The binder covers a patch of ketosteroid isomerase from Aliterella atlantica CENA595 where helices, strands and loops meet, presenting a mix of greasy and charged side chains. It is a nanobody, and it reaches this surface mainly with its CDR2 and CDR3 loops. Every structure and every verdict on binding here is computed, not measured.

Target sequence: MSQAAQKAAISQYYASLAAMDRDGWLEVLAADAVIYDPVGKPPLRVQENSPKFFDLLSRFYKQFAIVQDYVFIVGQKAAVKWTMRVVAINERTAKAEGISVFEFDKQGKIALIESYWDEASIKGQLAG

Starting nanobody: QVQLQESGGGLVQAGGSLRLSCAAAGRTSGINSMGWFRQAPGKEREFVGTMNFLLSAPYYADSVKGRFIISRDNAKNTVYLQMNSLKPEDTAVYYCAAEKFTLLGYSFEDYWGQGTQVTVSS

Residues are numbered sequentially along each chain, not by an antibody scheme. Each design edits the nanobody that ranks best so far, the incumbent, and is compared with it.

Problem: In CDR3, the binder's Thr102 rests on target Pro38 and Lys41, and its Phe108 on target Lys41 and Pro42. Would T102Y with F108M hurt binding?

Solution: Yes, it's predicted to hurt. Tyr102 moves to target Glu119, and Met108 to target Lys52 and Leu56. Both leave the target loop around Lys41, which may explain the loss.

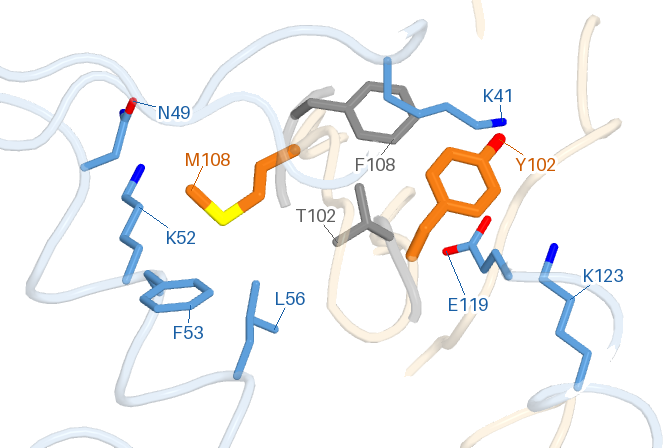
T102Y and F108M near target Lys41, Lys52, Leu56 and Glu119, with old side chains gray, new ones orange and target residues blue. Throughout, dashed lines are the polar contacts of just the one model drawn; only those that persist from model to model count as bonds in the text.

Problem: Binder Leu103 packs against target Phe60, Glu119, Ile122 and Lys123, with backbone hydrogen bonds to Tyr61 and Glu119. Binder Gly105 grazes target Phe53, Leu56, Leu57 and Phe60. Good or bad for binding: L103Q with G105D?

Solution: Very bad, by prediction, and no reliable pose emerges. Both edits bring polar groups to largely greasy surroundings, so either could be responsible.

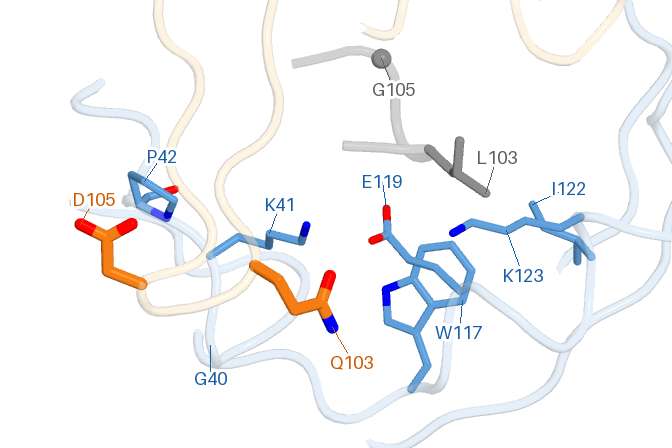
L103Q and G105D, overlaid on the incumbent's pose, with target Trp117, Glu119, Ile122 and Lys123.

Problem: In CDR2, binder Leu54 lies against target Lys123 and Ala127 and bonds backbone to backbone with Gly128. Binder Gly105 makes only glancing contact. How does L54I with G105R compare with the incumbent?

Solution: It probably matches it in the model, and is not kept. Ile54 retains the backbone bond and touches target Phe60 and Lys123. Arg105 lies along target Leu56 and Leu57, hydrogen bonding to the Leu56 backbone. Contacts lost elsewhere in CDR3 may offset these gains.

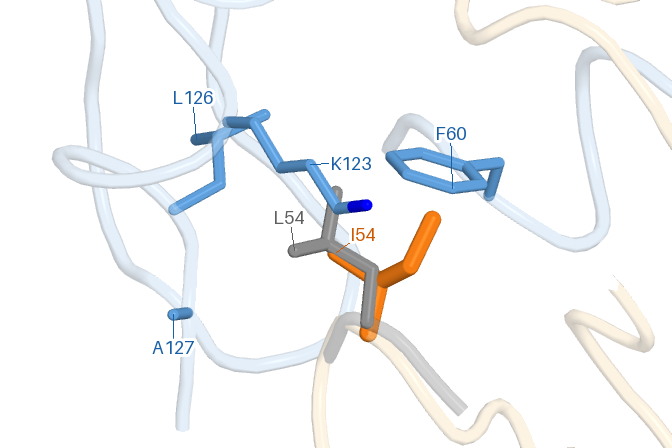
L54I with target Phe60, Lys123, Leu126 and Ala127.

Problem: Binder Thr102 and Phe108 sit on the target loop carrying Pro38, Lys41 and Pro42. What would you expect from T102W with F108M?

Solution: Expect weaker binding. Trp102 touches only target Lys41, and Met108 just brushes target Asn49. Binder Leu103 and Tyr106 each lose a hydrogen bond, suggesting that the pair unsettles CDR3.

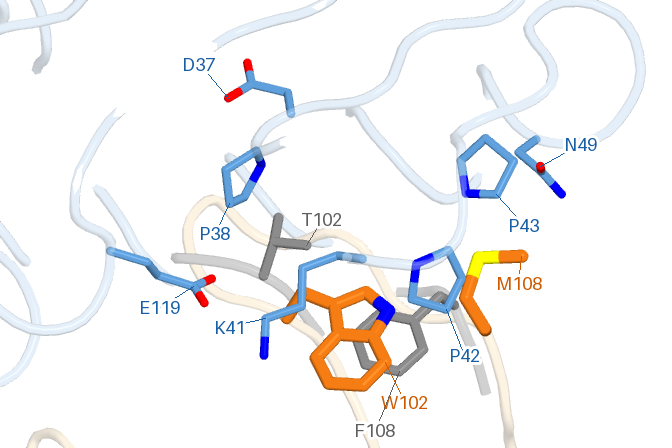
T102W and F108M with target Pro38, Lys41, Pro42 and Asn49.

Problem: Binder Leu104 nestles against target Asp37, Phe53 and Phe64, while binder Thr102 meets target Pro38 and Lys41. True or false: T102P with L104F would favor binding?

Solution: False; it is predicted to disfavor binding strongly. Pro102 hardly reaches the target, and Phe104 shifts to target Tyr61, Trp117, Glu119 and Ile122. Binder Leu103 loses its backbone bond to target Tyr61. Proline's rigidity or the larger ring may distort the loop.

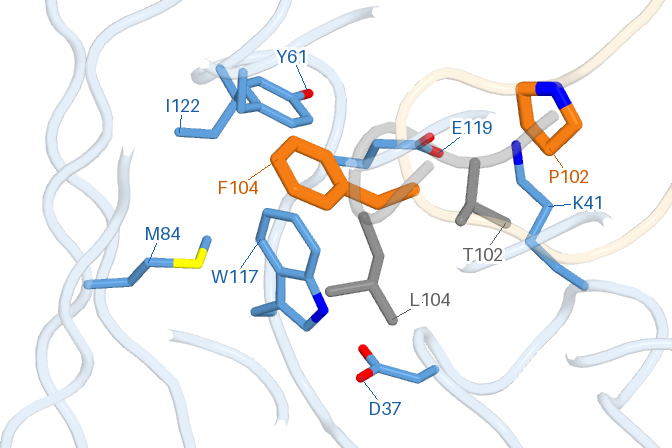
T102P and L104F with target Tyr61, Trp117, Glu119 and Ile122.

Problem: Binder Tyr106 contacts target Pro43, Leu44, Asn49 and Phe53 and hydrogen bonds to the Pro43 backbone. Binder Ser107 skims target Lys52 and Leu56. Is Y106W with S107F an upgrade or a downgrade?

Solution: Neither; it is a predicted sideways move, and the incumbent stays. Trp106 reaches a pocket of target Leu17, Trp25, Ile35 and Phe53 and hydrogen bonds to Asp37. Phe107 covers target Pro42. Binder Tyr59, Thr102 and Leu103 each give up some packing, perhaps cancelling the benefit.

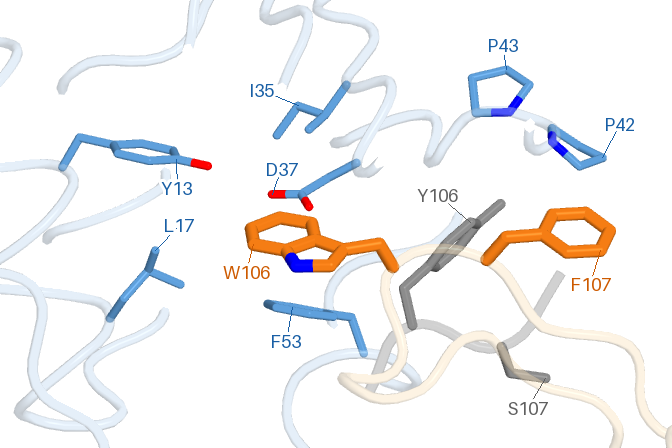
Y106W and S107F with target Leu17, Ile35, Asp37, Pro42 and Phe53.

Problem: Binder Leu55 tucks among target Phe60, Ala88, Ile89, Asn90 and Leu126, with a backbone hydrogen bond to Asn90. Binder Phe108 rests on target Lys41 and Pro42. Would L55S with F108Y hurt binding?

Solution: Yes, it's predicted to hurt badly, leaving no dependable pose. Serine is too small and polar to fill leucine's niche, making it the likelier culprit, though neither edit is tried alone.

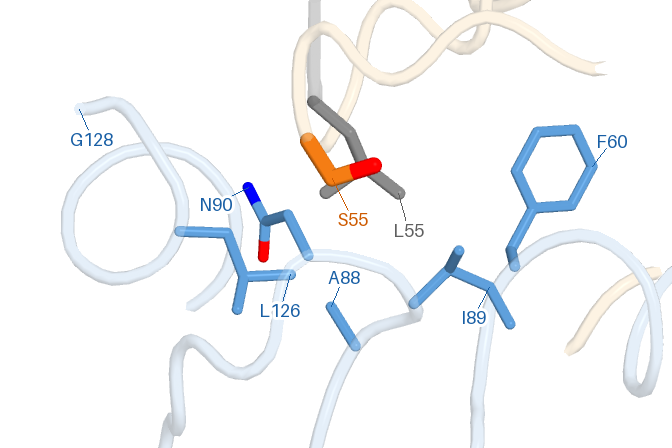
L55S with target Phe60, Ala88, Ile89, Asn90 and Leu126.

Problem: Binder Thr102 and Phe108 share target Lys41, and touch target Pro38 and Pro42 respectively. Good or bad for binding: T102D with F108W?

Solution: Very bad, the prediction says. Asp102 forms a salt bridge with target Lys41 but also sits near the like charge of Glu119. Trp108 spreads across target Leu44, Asn49, Lys52, Phe53 and Leu56, while binder Leu104 loses target Asp37 and Phe53. Repulsion or crowding may outweigh the added contacts.

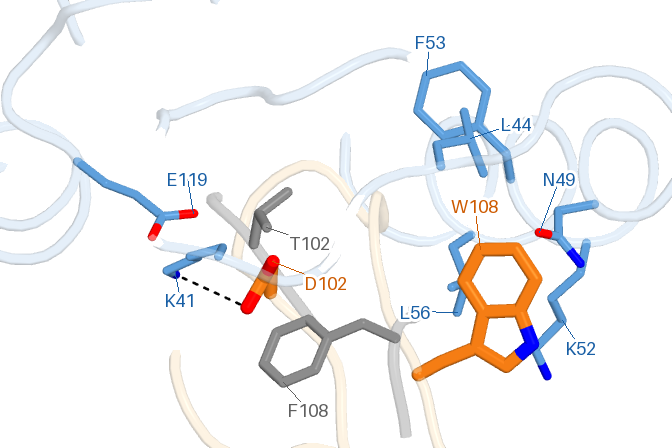
T102D and F108W with target Lys41, Leu44, Lys52, Phe53 and Glu119.

Problem: Binder Tyr106 lies by target Leu44, Asn49 and Phe53 and hydrogen bonds to the backbone of Pro43. How does Y106F compare with the incumbent?

Solution: It is predicted to outperform it and becomes the new incumbent. Phe106 packs against target Ile35, Asp37, Leu44 and Phe53, trading the Pro43 bond for a backbone-to-backbone bond with Leu44. Without its hydroxyl, the ring probably settles more easily into this mostly nonpolar pocket.

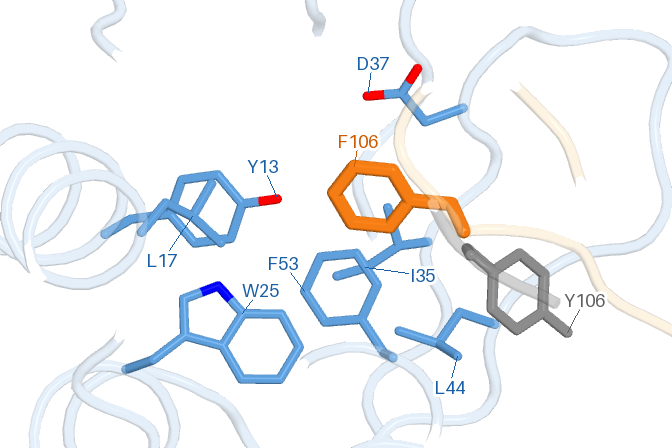
Y106F with target Ile35, Asp37, Leu44 and Phe53.

Problem: In CDR2, binder Asn52 only grazes target Phe60, and binder Pro58 only grazes target Ile89. What would you expect from N52F with P58A?

Solution: Expect stronger binding; both edits join Y106F in the incumbent. Phe52 packs against target Leu56, Arg59, Phe60 and Ile89, while Ala58 remains marginal. Covering this greasy patch plausibly outweighs the loss of binder Glu99's salt bridges to target Lys52 and Arg59, though Ala58 could also help by relaxing the loop.

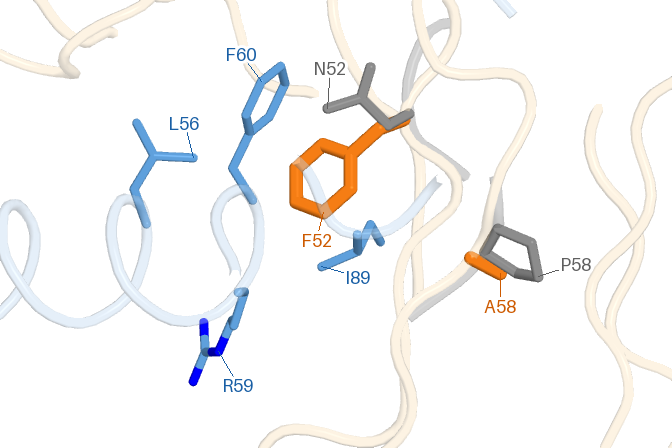
N52F and P58A with target Leu56, Arg59, Phe60 and Ile89.

Problem: Binder Leu104 now sits among target Tyr61, Phe64, Met84 and Trp117, and binder Ser56 brushes target Gly128. True or false: S56G with L104E would favor binding?

Solution: False; predicted binding falls sharply, and no convincing pose remains. Burying a carboxylate among these hydrophobic side chains is probably costly, although glycine may also loosen CDR2.

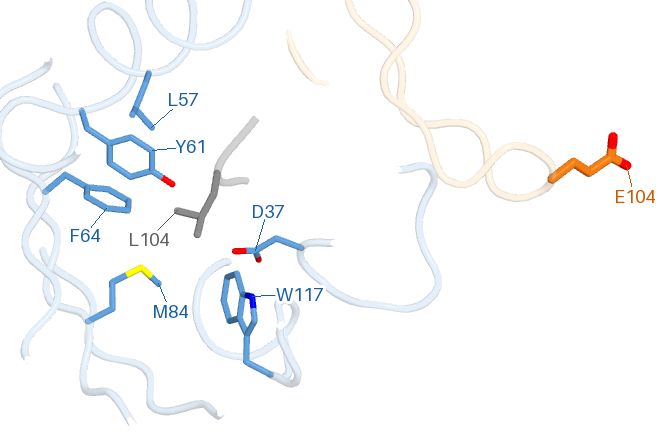
L104E, overlaid on the incumbent's pose, with target Tyr61, Phe64, Met84 and Trp117.

Problem: Binder Ala57 rests against target Ile89 and Asn90. Is A57P an upgrade or a downgrade?

Solution: A large predicted downgrade. Pro57 has no lasting contact with the target, and binder Leu104 loses target Phe64. Proline restricts the backbone and removes its amide hydrogen, which may not suit this bend of CDR2.

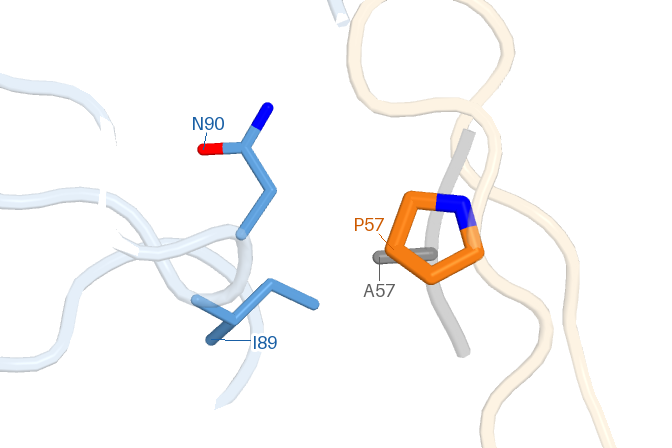
A57P with target Ile89 and Asn90.

Problem: Binder Leu55 fills the niche formed by target Phe60, Ala88, Ile89, Asn90 and Leu126. Would L55I hurt binding?

Solution: No, the model suggests no real effect, and leucine stays. Ile55 keeps the same partners and the backbone bond to target Asn90, though a few contacts slip elsewhere. Similar size and greasiness seem to suffice.

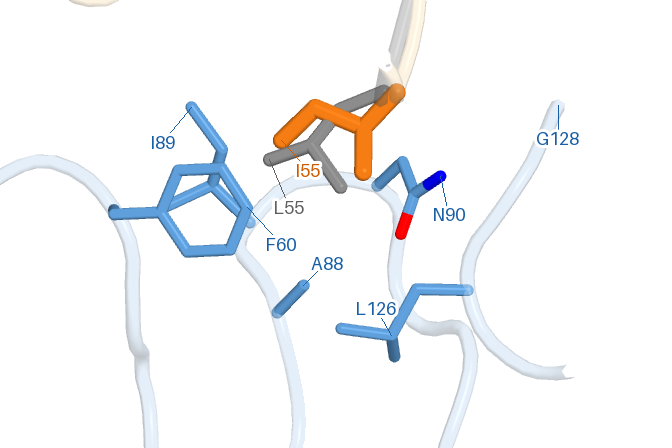
L55I with target Phe60, Ala88, Ile89, Asn90 and Leu126.

Problem: Binder Thr102 now touches target Pro38, Lys41 and Glu119. Binder Leu103 lies on target Glu119, Ile122 and Lys123, with backbone bonds to Tyr61 and Glu119. Good or bad for binding: T102S with L103K?

Solution: Very bad in the model, which finds no trustworthy pose. Lysine might pair with target Glu119, but would also approach Lys123 and replace a greasy contact with Ile122. That fits the earlier glutamine result, although neither edit at 103 is tried alone.

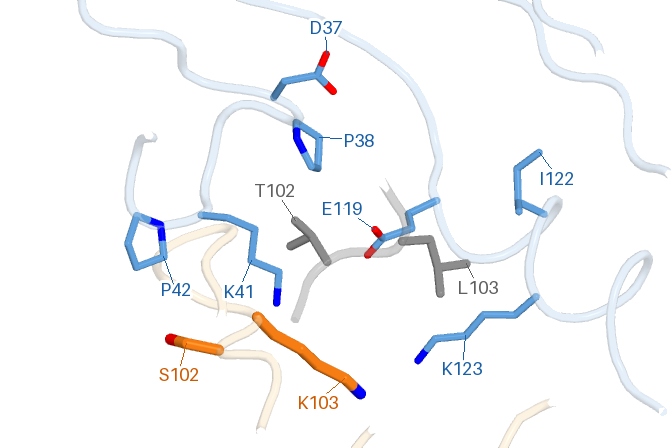
T102S and L103K, overlaid on the incumbent's pose, with target Lys41, Glu119, Ile122 and Lys123.

Problem: Binder Leu54 holds target Lys123, Ala127 and Gly128, and binder Phe106 sits against target Ile35, Asp37, Leu44 and Phe53. How does L54D with F106I compare with the incumbent?

Solution: It is predicted to underperform by a wide margin. The pose shifts, Asp54 finds no stable partner, and Ile106 ends up on target Phe60 and Tyr61. Losing a greasy side chain and an aromatic ring together probably weakens both loops' grip.

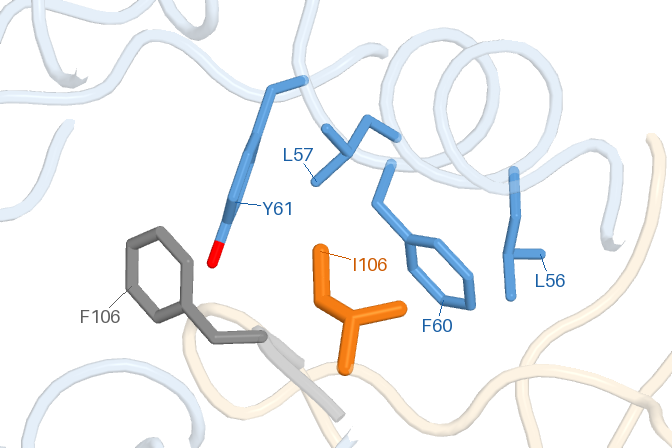
F106I with target Leu56, Leu57, Phe60 and Tyr61, the old binder overlaid on the new pose.

Problem: Binder Phe52 covers target Leu56, Arg59, Phe60 and Ile89. Binder Ser107 now touches target Pro42 and hydrogen bonds to its backbone. What would you expect from F52Y with S107H?

Solution: Expect roughly unchanged binding, so the incumbent stands. Tyr52 keeps the same partners, and His107 stays on target Pro42 without the hydrogen bond. The ring at 52 appears to matter more than whether it carries a hydroxyl.

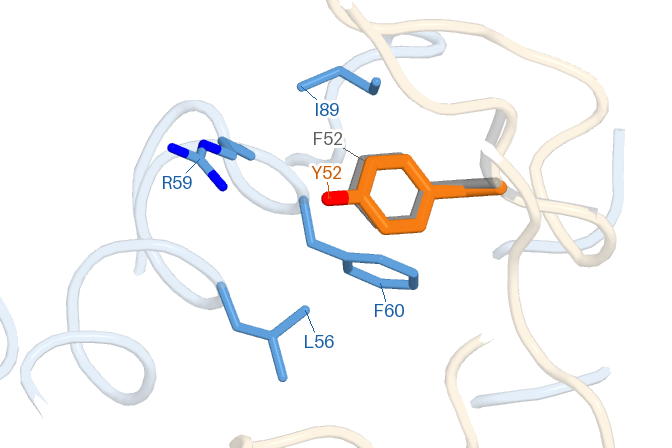
F52Y with target Leu56, Arg59, Phe60 and Ile89.

Problem: Binder Gly105 lightly touches target Phe53 and Leu56. True or false: G105Y would favor binding?

Solution: False; predicted binding is about the same, and glycine stays. Tyr105 packs against target Phe53, Leu56, Leu57 and Phe60, but binder Phe52 and Phe101 both lose target Leu56. The ring may simply take over surface that is already covered.

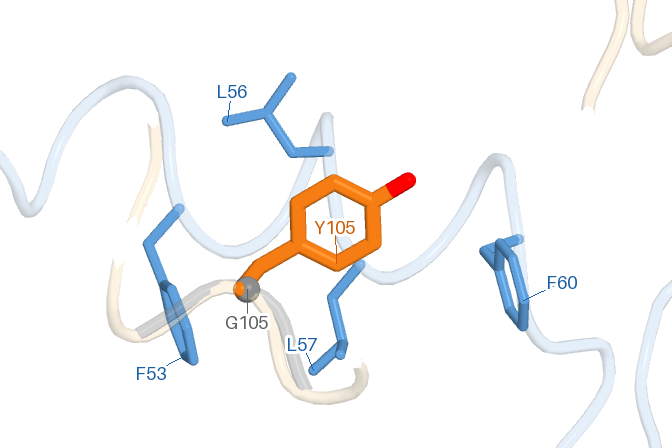
G105Y with target Phe53, Leu56, Leu57 and Phe60.

Problem: Binder Ser56 just reaches Gly128, the target's last residue. Is S56R an upgrade or a downgrade?

Solution: Neither; the prediction is a sideways move, and the edit is not kept. Arg56 leans on target Gly128 but finds no other partner, probably because it sits at the rim of the interface.

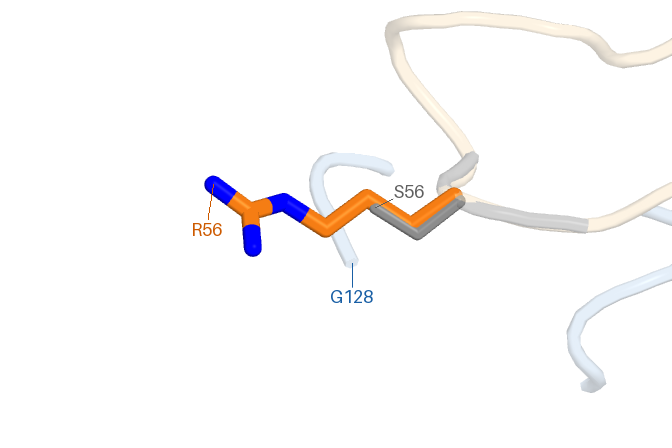
S56R with target Gly128.

The best design overall carries N52F, P58A and Y106F. It is predicted to bind better than the starting nanobody, with a confidently modelled interface.

Final nanobody: QVQLQESGGGLVQAGGSLRLSCAAAGRTSGINSMGWFRQAPGKEREFVGTMFFLLSAAYYADSVKGRFIISRDNAKNTVYLQMNSLKPEDTAVYYCAAEKFTLLGFSFEDYWGQGTQVTVSS

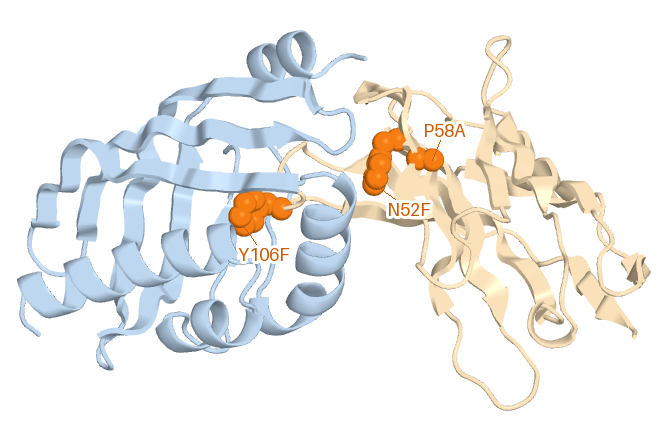
The whole final complex, with the target pale blue, the binder pale orange and side chains that differ from the start as orange spheres.

The predictions favor a binder that presents nonpolar side chains from both loops. In CDR3, phenylalanine at 106 suits the pocket by target Ile35, Leu44 and Phe53, and is the only gain traced to a single edit. Binder Leu104 sits among target Tyr61, Phe64, Met84 and Trp117, while binder Leu103 packs against target Ile122 and bonds through its backbone to Tyr61 and Glu119. In CDR2, the models favor an aromatic ring at 52 over target Leu56, Phe60 and Ile89, and leucine or isoleucine at 54 and 55, whose backbones bond to target Gly128 and Asn90.

The predictions argue against proline at binder position 57 and against polar or charged side chains at 54, 55, 103 and 104, though the evidence for the latter comes from paired edits. Every design that replaces binder Thr102 or Phe108 also ranks lower, always with a second edit present, so keeping both is the cautious choice. Binder positions 56, 105 and 107 can accept larger side chains, but with no predicted gain.